The target is an EthD domain-containing protein from the bacterial phylum Chloroflexota, and the sequence shown may be only one domain of it. The binder is a nanobody, a single antibody domain that reaches its target through three loops, CDR1, CDR2 and CDR3. The structures described here, and every stated effect on binding, came from computer prediction and not from laboratory measurement. Residues are numbered sequentially along each chain.

Target sequence: MARISPGAARHMYKMIFGAKRKAGMSRDEFGRYWTTTHADKARKVPGIKRYVINLAPDLSGSGREMAYDGFAEAWFETEEDMRASNRSPELRIVLDDEPNLFDLSTRFSVIVQEHVIIE

Starting nanobody: QVQLQESGGGLVQAGGSLRLSCAASGSTVSDYNMGWYRQAPGKEREFVATIFKGGSTEYADSVKGRFTISRDNAKNTVYLQMNSLKPEDTAVYYCAVGFHAAYLGPDFYFYWGQGTQVTVSS

This is the structural model for those sequences.
């Protein structure tokens, strides 16, 4: 009988970040900057197991203003990996770049643990 | 580039009051969680108070009811009003800018000031 222990295969810590693009930046410029220039800085941050940028598509076809223009997700295997990542000078470079693409008044960032319901 | 400068520390008698200021440049204080930490000689840096981006506040149990954190967006400045001071409040007080909740610890604060000394005499 396979042994399954509550918490033995615990979900990784995850940071979820979301924001609108800064004023005056087109949706295409924002997506390009985030997934190239900004992402190149983020790649250097230690301790991240997986990093995903989610760009909000215009599903209405109307060009209507959206509540958020995208979300980033970062996974950490352990709490210490997450804390070490936060202490890193590489993360500070990422944070210093945020005003170049995000409206910081709309920004949020949270730490969560992932619970997979459907694989 | 975010820079923080604390001021308002000094020597005060027990029971007295001080107001600390943290002036920010290179950032807008209302876009961040802003916190105060303190460190006494030979001790670890400890959480004092935070004001979250949304305006809610949180305090260490040792200062609740005596200290008040506030923010003046027009001056890009965060304050710590310290009333009913005790000798055990003696420490260097640091202002900090962070993302996540301050109660998760100093690893979630990314820009720090140089500190201002508060000394409470008995």
């Amino acid at each position: 009988m396979a042994r399954i222990s509550p918490g033995a295969a615990r979900h990784m810590y995850k940071m979820i970040f979301g924001a609108k693009r800064k004023a005056g930046m087109s949706r295409d410029e924002f997506g390009r900057y985030w997934t190239t220039t900004h992402a190149d800085k983020a790649r250097k941050v230690p301790g991240i197991k997986r990093y995903v940028i989610n760009l909000a598509p215009d599903l209405s076809g109307s060009g209507r203003e959206m509540a958020y223009d995208g979300f980033a997700e970062a996974w950490f295997e352990t709490e210490e990996d997450m804390r070490a990542s936060n202490r890193s000078p590489e993360l500070r470079i990422v944070l210093d770049d945020e005003p170049n693409l995000f409206d910081l008044s709309t920004r949020f960032s949270v730490i969560v643990q992932e619970h997979v319901i459907i694989e | 580039q975010v820079q923080l400068q604390e001021s308002g520390g000094g020597l005060v008698q027990a029971g007295g009051s001080l107001r600390l200021s943290c002036a920010a440049s290179g950032s807008t204080v209302s876009d961040y969680n802003m916190g105060w930490y303190r460190q006494a000689p030979g001790k670890e840096r400890e959480f004092v108070a935070t004001i979250f981006k949304g305006g809610s506040t949180e305090y260490a149990d040792s200062v609740k009811g005596r200290f008040t954190i506030s923010r003046d967006n027009a001056k890009n400045t965060v304050y710590l009003q310290m009333n009913s001071l005790k000798p055990e409040d003696t420490a260097v007080y640091y202002c900090a800018v962070g993302f996540h909740a301050a109660y998760l610890g100093p690893d979630f604060y990314f820009y720090w000031g140089q500190g201002t000394q508060v000394t409470v005499s008995s």

The site on the target combined several kinds of surface. Its helices offered greasy residues such as Met82, Leu91 and Leu95, a positively charged group (Arg83, Arg87 and Arg92), and the polar or acidic Asn86, Asp96 and Glu98. Beside them lay a strand running through Ser109, Val110 and Ile111, with Met15 on another strand and Arg107 in a loop.

The starting nanobody covered this site mostly with CDR3. Its Asp107 formed salt bridges with the target's Arg83 and Arg87, its Phe99 and Phe110 lay against Leu95, and its Tyr111 touched Arg92 and hydrogen-bonded to Asp96. From CDR1, Asp31 met Leu104 and Ser105; from CDR2, Lys53 hydrogen-bonded to the backbone of the Leu104 to Arg107 stretch. Each mutant below was built on the running best at that point and compared with it.

The first mutant carried a single change in CDR3, F110Y. With it, the binder was predicted to bind the target more readily, so it became the running best. Phe110 had rested against the target's Asn86, Leu91 and Leu95. Tyr110 kept all three contacts and added a hydrogen bond to Asn86, while its backbone bonded to Arg92. A likely reason is that tyrosine keeps the aromatic ring and adds a hydroxyl that can satisfy a polar neighbor.

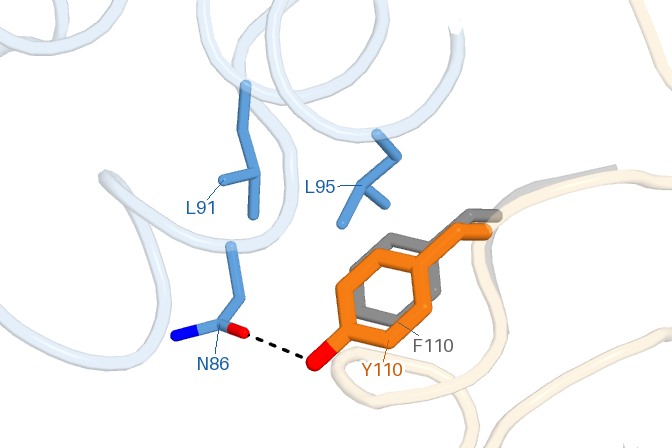
F110Y in close-up, with the old side chain in gray, the new one in orange and the target's Asn86, Leu91 and Leu95 in blue. Only one of the repeated predictions is pictured each time, with dashes for its possible hydrogen bonds; some don't hold up in repeat predictions, and the text doesn't count them.

The next mutant combined D31Y in CDR1, K53R in CDR2 and H100F in CDR3. Introducing the three together was predicted to raise affinity for the target, and all were carried forward. Tyr31 still covered Leu104 and Ser105 but lost a backbone hydrogen bond to Arg107, and Arg53 kept only the bond to Arg107's backbone. Phe100 gave up His100's hydrogen bond to Ser109 yet now reached Met15 and Val110 as well as Ser109 and Ile111. The greasy ring probably suited that largely nonpolar patch, though the changes were not tested apart.

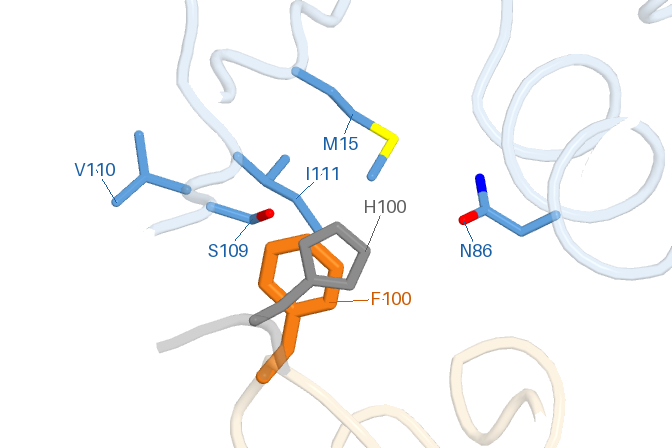
H100F in close-up, beside the target's Met15, Asn86, Ser109, Val110 and Ile111.

Three CDR3 changes came next: F100Y, Y103R and Y110R. With them applied, binding to the target was presumably much reduced, and the running best stayed in place. Tyr100 held the same contacts as Phe100, and residue 103 had no steady contact before or after. The clearest difference was at 110, where arginine lost Asn86 and Leu91, bonded to the backbone of Ser88 and sat close to the target's Arg92. Repulsion between two positive charges may have contributed.

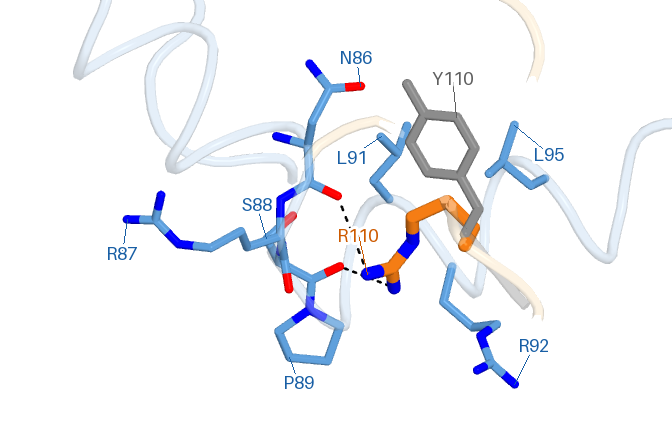
Y110R in close-up, near the target's Asn86, Ser88, Leu91, Arg92 and Leu95.

A single CDR2 change followed, T57I. It was predicted to leave binding about the same, and it was not carried forward. Neither Thr57 nor Ile57 had a steady contact with the target, which fits so small an effect.

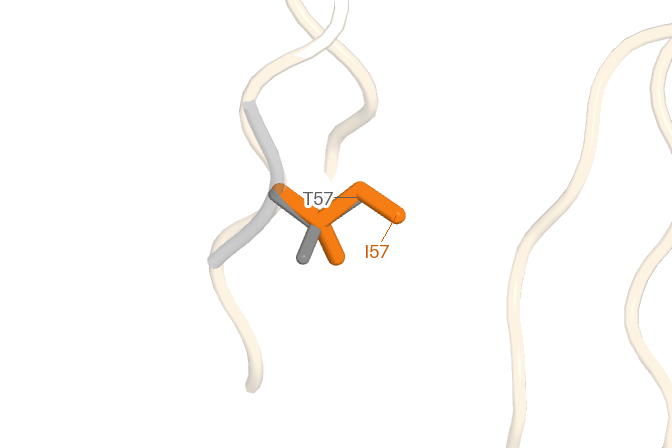
T57I in close-up, with no target residue near enough to be drawn.

The next mutant joined R53I in CDR2 to Y110D and Y111W in CDR3. The binder was now predicted to bind the target far less readily, so the running best was kept. The model did not settle on a trustworthy placement, so the new contacts cannot be read. What was at stake is clearer: Arg53's bond to the backbone of Arg107, Tyr110's contacts around Asn86, and Tyr111's hold on Arg92 and Asp96. Isoleucine cannot form a side-chain hydrogen bond, which may be part of the reason.

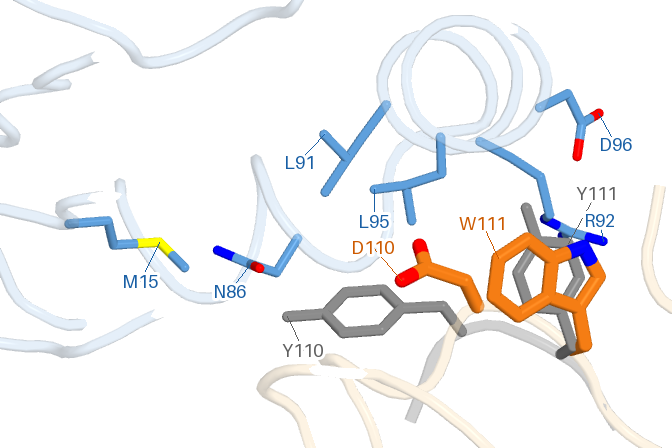
Y110D and Y111W laid onto the earlier design's pose, near the target's Asn86, Leu91, Arg92, Leu95 and Asp96.

Next came Y32L in CDR1 with F99Y and F108Y in CDR3. Introducing them was predicted to lower affinity for the target by a wide margin, and none was kept. Tyr32 had made only a marginal contact with Leu104, and Leu32 made none. Tyr99 gained a hydrogen bond to Glu98 and stayed on Arg107 but left Leu95. Tyr108 kept Phe108's neighbors (Met82, Arg83, Asn86 and Ile111) and added Met15, while the binder's Asp107 lost its packing against Arg87. These modest shifts do not readily explain so large a drop.

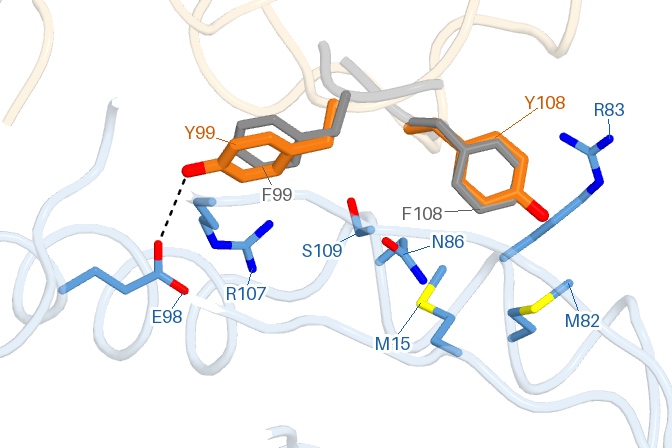
F99Y and F108Y in close-up, among the target's Met15, Met82, Arg83, Asn86, Glu98 and Arg107.

The following mutant had one CDR3 change, Y111N. With it applied, binding was presumably much reduced, and the running best did not change. Tyr111 had lain against Arg92 and hydrogen-bonded to Asp96. Asn111 kept only a faint touch on Arg92, and the whole binder shifted on the target. Asparagine is smaller and has no aromatic ring, so it probably could not fill the same space.

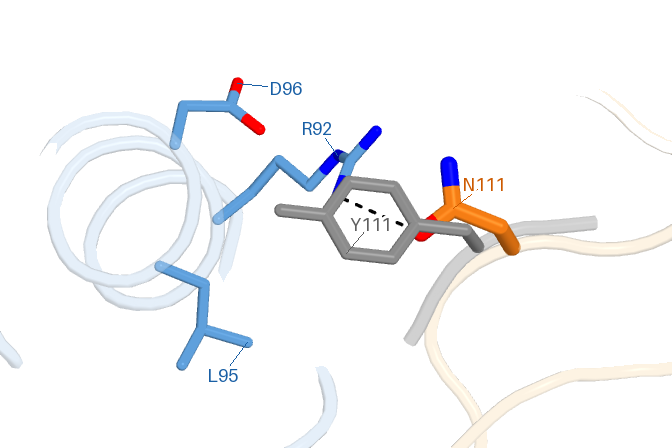
Y111N in close-up, beside the target's Arg92, Leu95 and Asp96.

R53K in CDR2 was then combined with Y110G and Y111F in CDR3. Together they were predicted to weaken binding strongly, and they were set aside. Lys53 still bonded to the target's backbone, at Ser105 and Arg107. Gly110 kept only slight contact with Asn86 and Arg92, and Phe111 covered Arg92 and Leu95 without the hydrogen bond to Asp96. Other residues picked up a few contacts, such as Tyr103 on Ile111, but Phe99 left Arg107. The missing side chain at 110 is a plausible contributor, though not an isolated one.

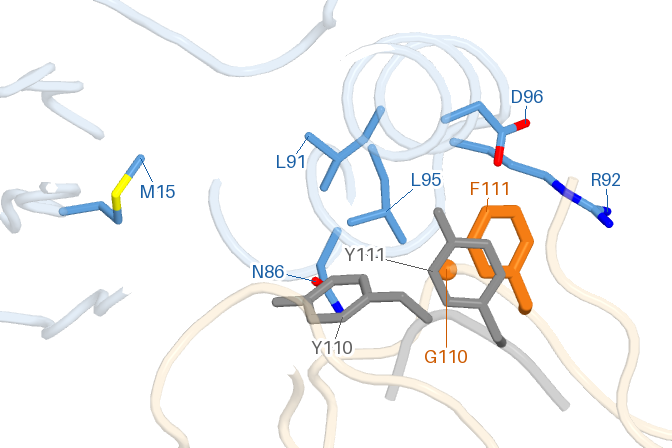
Y110G and Y111F in close-up, near the target's Asn86, Leu91, Arg92, Leu95 and Asp96.

Another mutant paired Y31W in CDR1 with Y110G in CDR3. The binder was predicted to bind the target far less readily, and the running best stood. No reliable placement emerged, so the contacts of Trp31 and Gly110 are unknown. Before the change, Tyr31 covered Leu104 and Ser105, and Tyr110 served Asn86, Leu91 and Leu95. Glycine has no side chain to replace the latter set, which may have mattered.

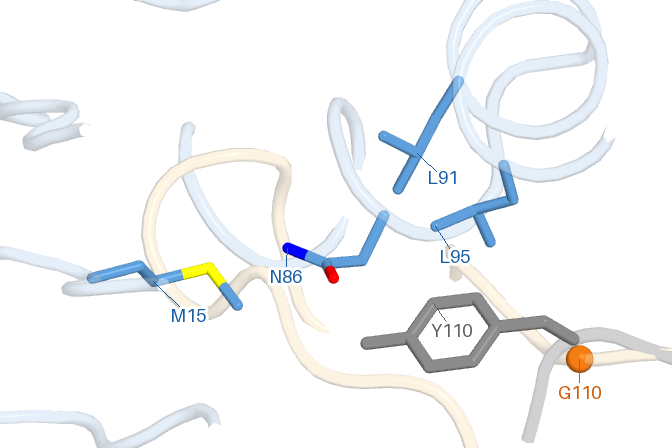
Y110G laid onto the earlier design's pose, near the target's Met15, Asn86, Leu91 and Leu95.

F108W, in CDR3, was tried alone. Introducing it was predicted to lower affinity for the target, though less severely than the changes just described, and Phe108 was retained. Both residues touched Met82, Arg83, Asn86 and Ile111, so the contacts do not explain the loss. Tryptophan's greater bulk may have fitted less comfortably.

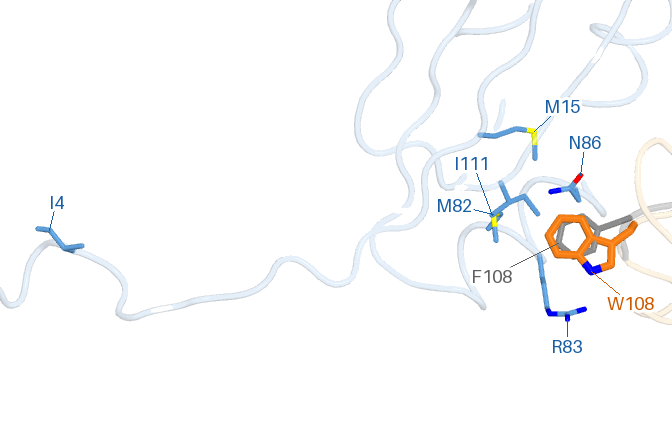
F108W in close-up, among the target's Ile4, Met15, Met82, Arg83, Asn86 and Ile111.

The next pair was Y31L in CDR1 and Y111Q in CDR3. With both applied, binding was presumably much reduced, and neither was adopted. The predicted placement was again too uncertain to read contacts from. The pair replaced the tyrosine on Leu104 and Ser105 and the one on Arg92 and Asp96. Losing two aromatic rings may have hurt, but the mutant cannot say which mattered more.

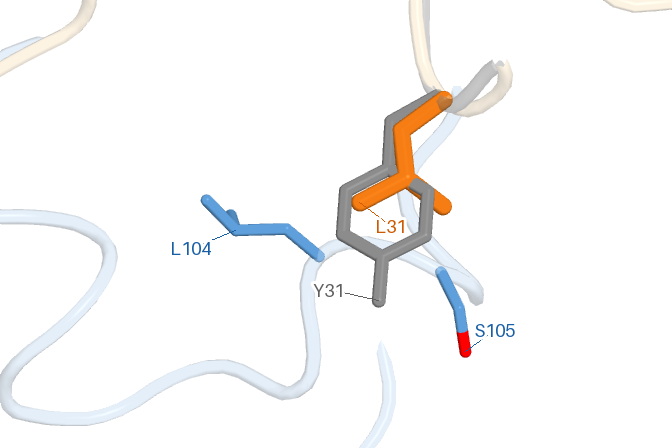
Y31L laid onto the earlier design's pose, beside the target's Leu104 and Ser105.

Y31N in CDR1 was next joined by F99L and L104R in CDR3. The combination was predicted to weaken binding greatly, so the running best remained. Asn31 still met Leu104 and Ser105. Leu99 stayed on Leu95 and gained a backbone hydrogen bond to Ser109 but lost Arg107, and Arg104 lost the backbone bond that Leu104 had made to Arg83. Leucine's lack of an aromatic ring may explain the lost contact with Arg107, but the drop belongs to the whole set.

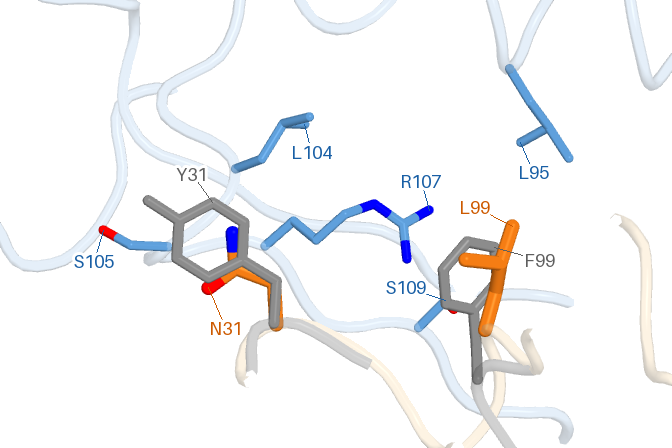
Y31N and F99L in close-up, near the target's Leu95, Leu104, Ser105, Arg107 and Ser109.

Three neighboring CDR3 positions changed in the next mutant: F108I, Y110F and Y111R. The binder was now predicted to bind the target far less readily, and nothing was carried forward. Ile108 kept Asn86, with a new backbone bond, but lost Met82, Arg83 and Ile111. Phe110 held only Leu95. Arg111 formed a salt bridge with Asp96 but also sat near the like-charged Arg92. The smaller, non-aromatic residue at 108 probably covered less surface, one of several possible causes.

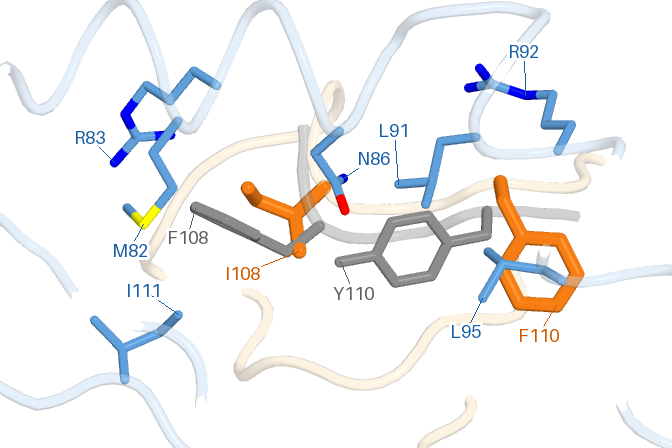
F108I and Y110F in close-up, among the target's Met82, Arg83, Asn86, Leu91, Leu95 and Ile111.

F99S was a single change in CDR3. Introducing it was predicted to lower affinity for the target sharply, and Phe99 stayed. The phenylalanine had bridged Leu95 and Arg107, whereas Ser99 had no steady contact at all. Serine is probably too small and too polar to take over that role.

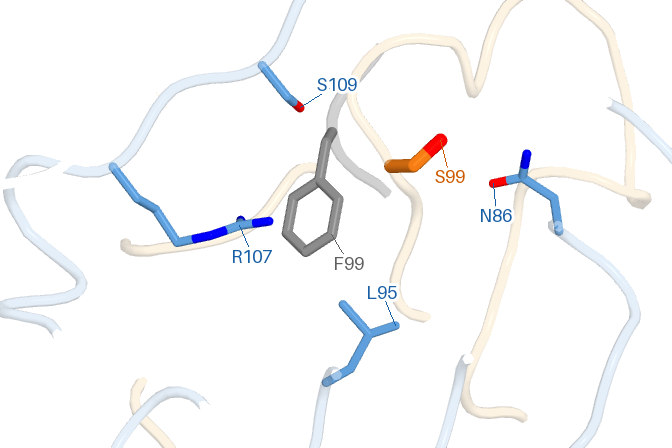
F99S in close-up, near the target's Asn86, Leu95, Arg107 and Ser109.

The next mutant combined M34V in CDR1 with G105D and P106E in CDR3. With these applied, binding to the target was presumably enhanced, and the mutant became the running best. Asp105 formed a salt bridge with Arg83, where Gly105 had made no contact. Residues 34 and 106 had no steady contact before or after. Elsewhere, the binder's Gln1 gained hydrogen bonds to Glu98 and the backbone of Leu95, while Leu104 lost its backbone bond to Arg83. The new pairing of opposite charges is a reasonable explanation, but the changes were not separated.

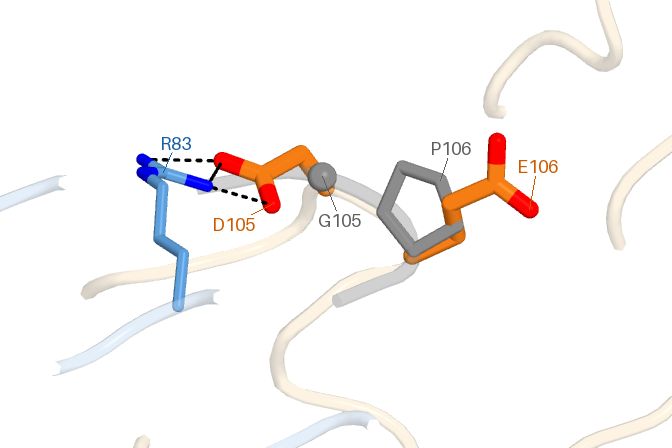
G105D and P106E in close-up, beside the target's Arg83.

D107Y and Y111W, both in CDR3, were then tried together. They were predicted to weaken binding heavily, and the running best was unchanged. Tyr107 still touched Arg83 and Arg87 but lost both salt bridges, as expected when a negative charge is removed. Trp111 kept Leu95 and a hydrogen bond to Asp96 but left Arg92, and Gln1 lost its hydrogen bonds to Leu95, Asp96 and Glu98.

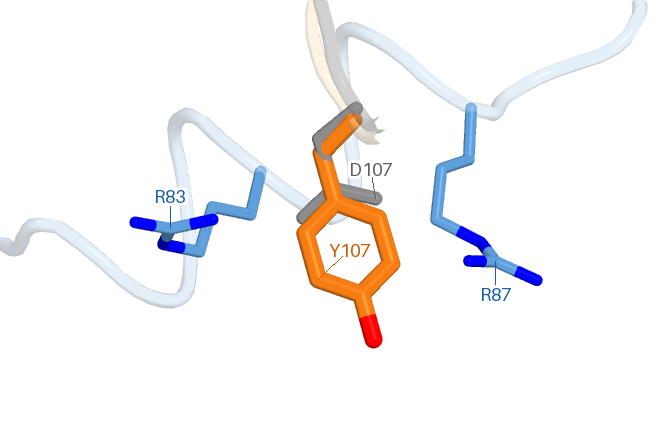
D107Y in close-up, beside the target's Arg83 and Arg87.

The following mutant brought R53D in CDR2 together with Y103L and F108M in CDR3. The binder was predicted to bind the target far less readily, and all three were dropped. The model gave no dependable placement. In the running best, Arg53 bonded to the backbone of Arg107, Tyr103 lay on Ile111, and Phe108 covered Met15, Met82, Arg83, Asn86 and Ile111. The loss of aromatic rings at 103 and 108 is one possible factor.

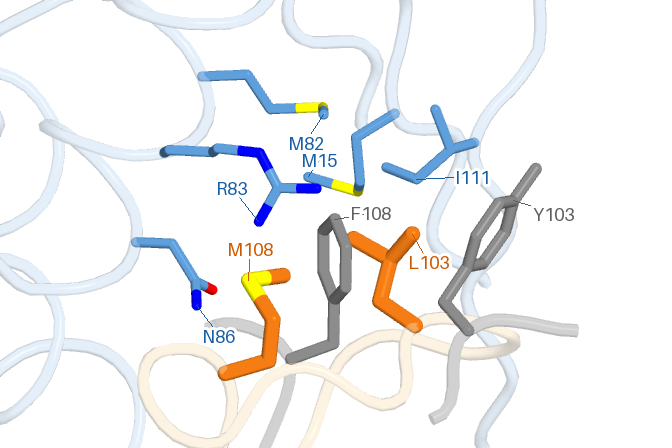
Y103L and F108M in close-up, among the target's Met15, Met82, Arg83, Asn86 and Ile111.

Last came A102G with L104V, both in CDR3. Introducing the pair was predicted to raise affinity for the target, and the two changes joined the running best. Neither position had a steady contact before or after, so the contacts offer no explanation.

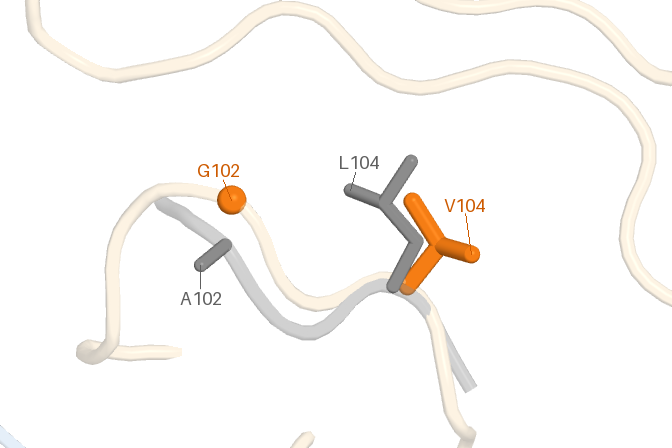
A102G and L104V in close-up, with no target residue near enough to be drawn.

That mutant was the overall best, and its predicted binding was far better than the starting nanobody's.

Final nanobody: QVQLQESGGGLVQAGGSLRLSCAASGSTVSYYNVGWYRQAPGKEREFVATIFRGGSTEYADSVKGRFTISRDNAKNTVYLQMNSLKPEDTAVYYCAVGFFAGYVDEDFYYYWGQGTQVTVSS

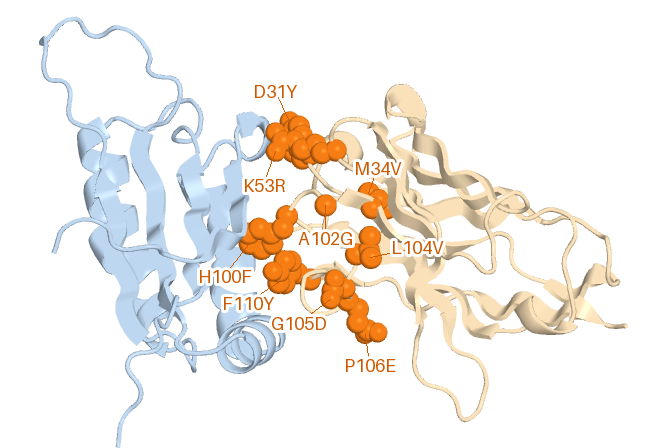
The whole final complex, with the target in pale blue, the binder in pale orange and the side chains that differ from the start as orange spheres.

For this target, the predictions favored a CDR3 rich in aromatic residues and flanked by negative charge. Position 110 favored tyrosine, the one residue there to join Asn86 by a hydrogen bond while covering Leu91 and Leu95. It beat phenylalanine in a direct comparison, and mutants with arginine, aspartate or glycine there all fared much worse, always alongside other changes. Position 111 also favored tyrosine, which served Arg92 and Asp96 together. Asparagine alone was very costly, and phenylalanine, tryptophan, glutamine and arginine appeared only in combinations that failed badly.

Position 99 called for phenylalanine against Leu95 and Arg107; serine alone was very costly, and leucine and tyrosine did poorly in company. Phenylalanine was also preferred at 108, where even tryptophan, with the same contacts, was predicted to be worse. At 100, phenylalanine suited the patch of Met15, Val110 and Ile111, although its benefit was never isolated.

The arginines at 83 and 87 favored acidic partners. Asp107 met both, and Asp105 added a second link to Arg83, with the caution that each was tested only in combination. Tyr31 and Arg53 belonged to the best design, but their separate worth remains open. Position 57 tolerated a change, as its lack of contact would suggest.

What the predictions advised against was swapping these central aromatics for small or flexible residues, removing the acid at 107, and placing positive charge beside Arg92. They also showed that keeping a contact is not enough: several mutants held most of theirs and were still expected to bind less well.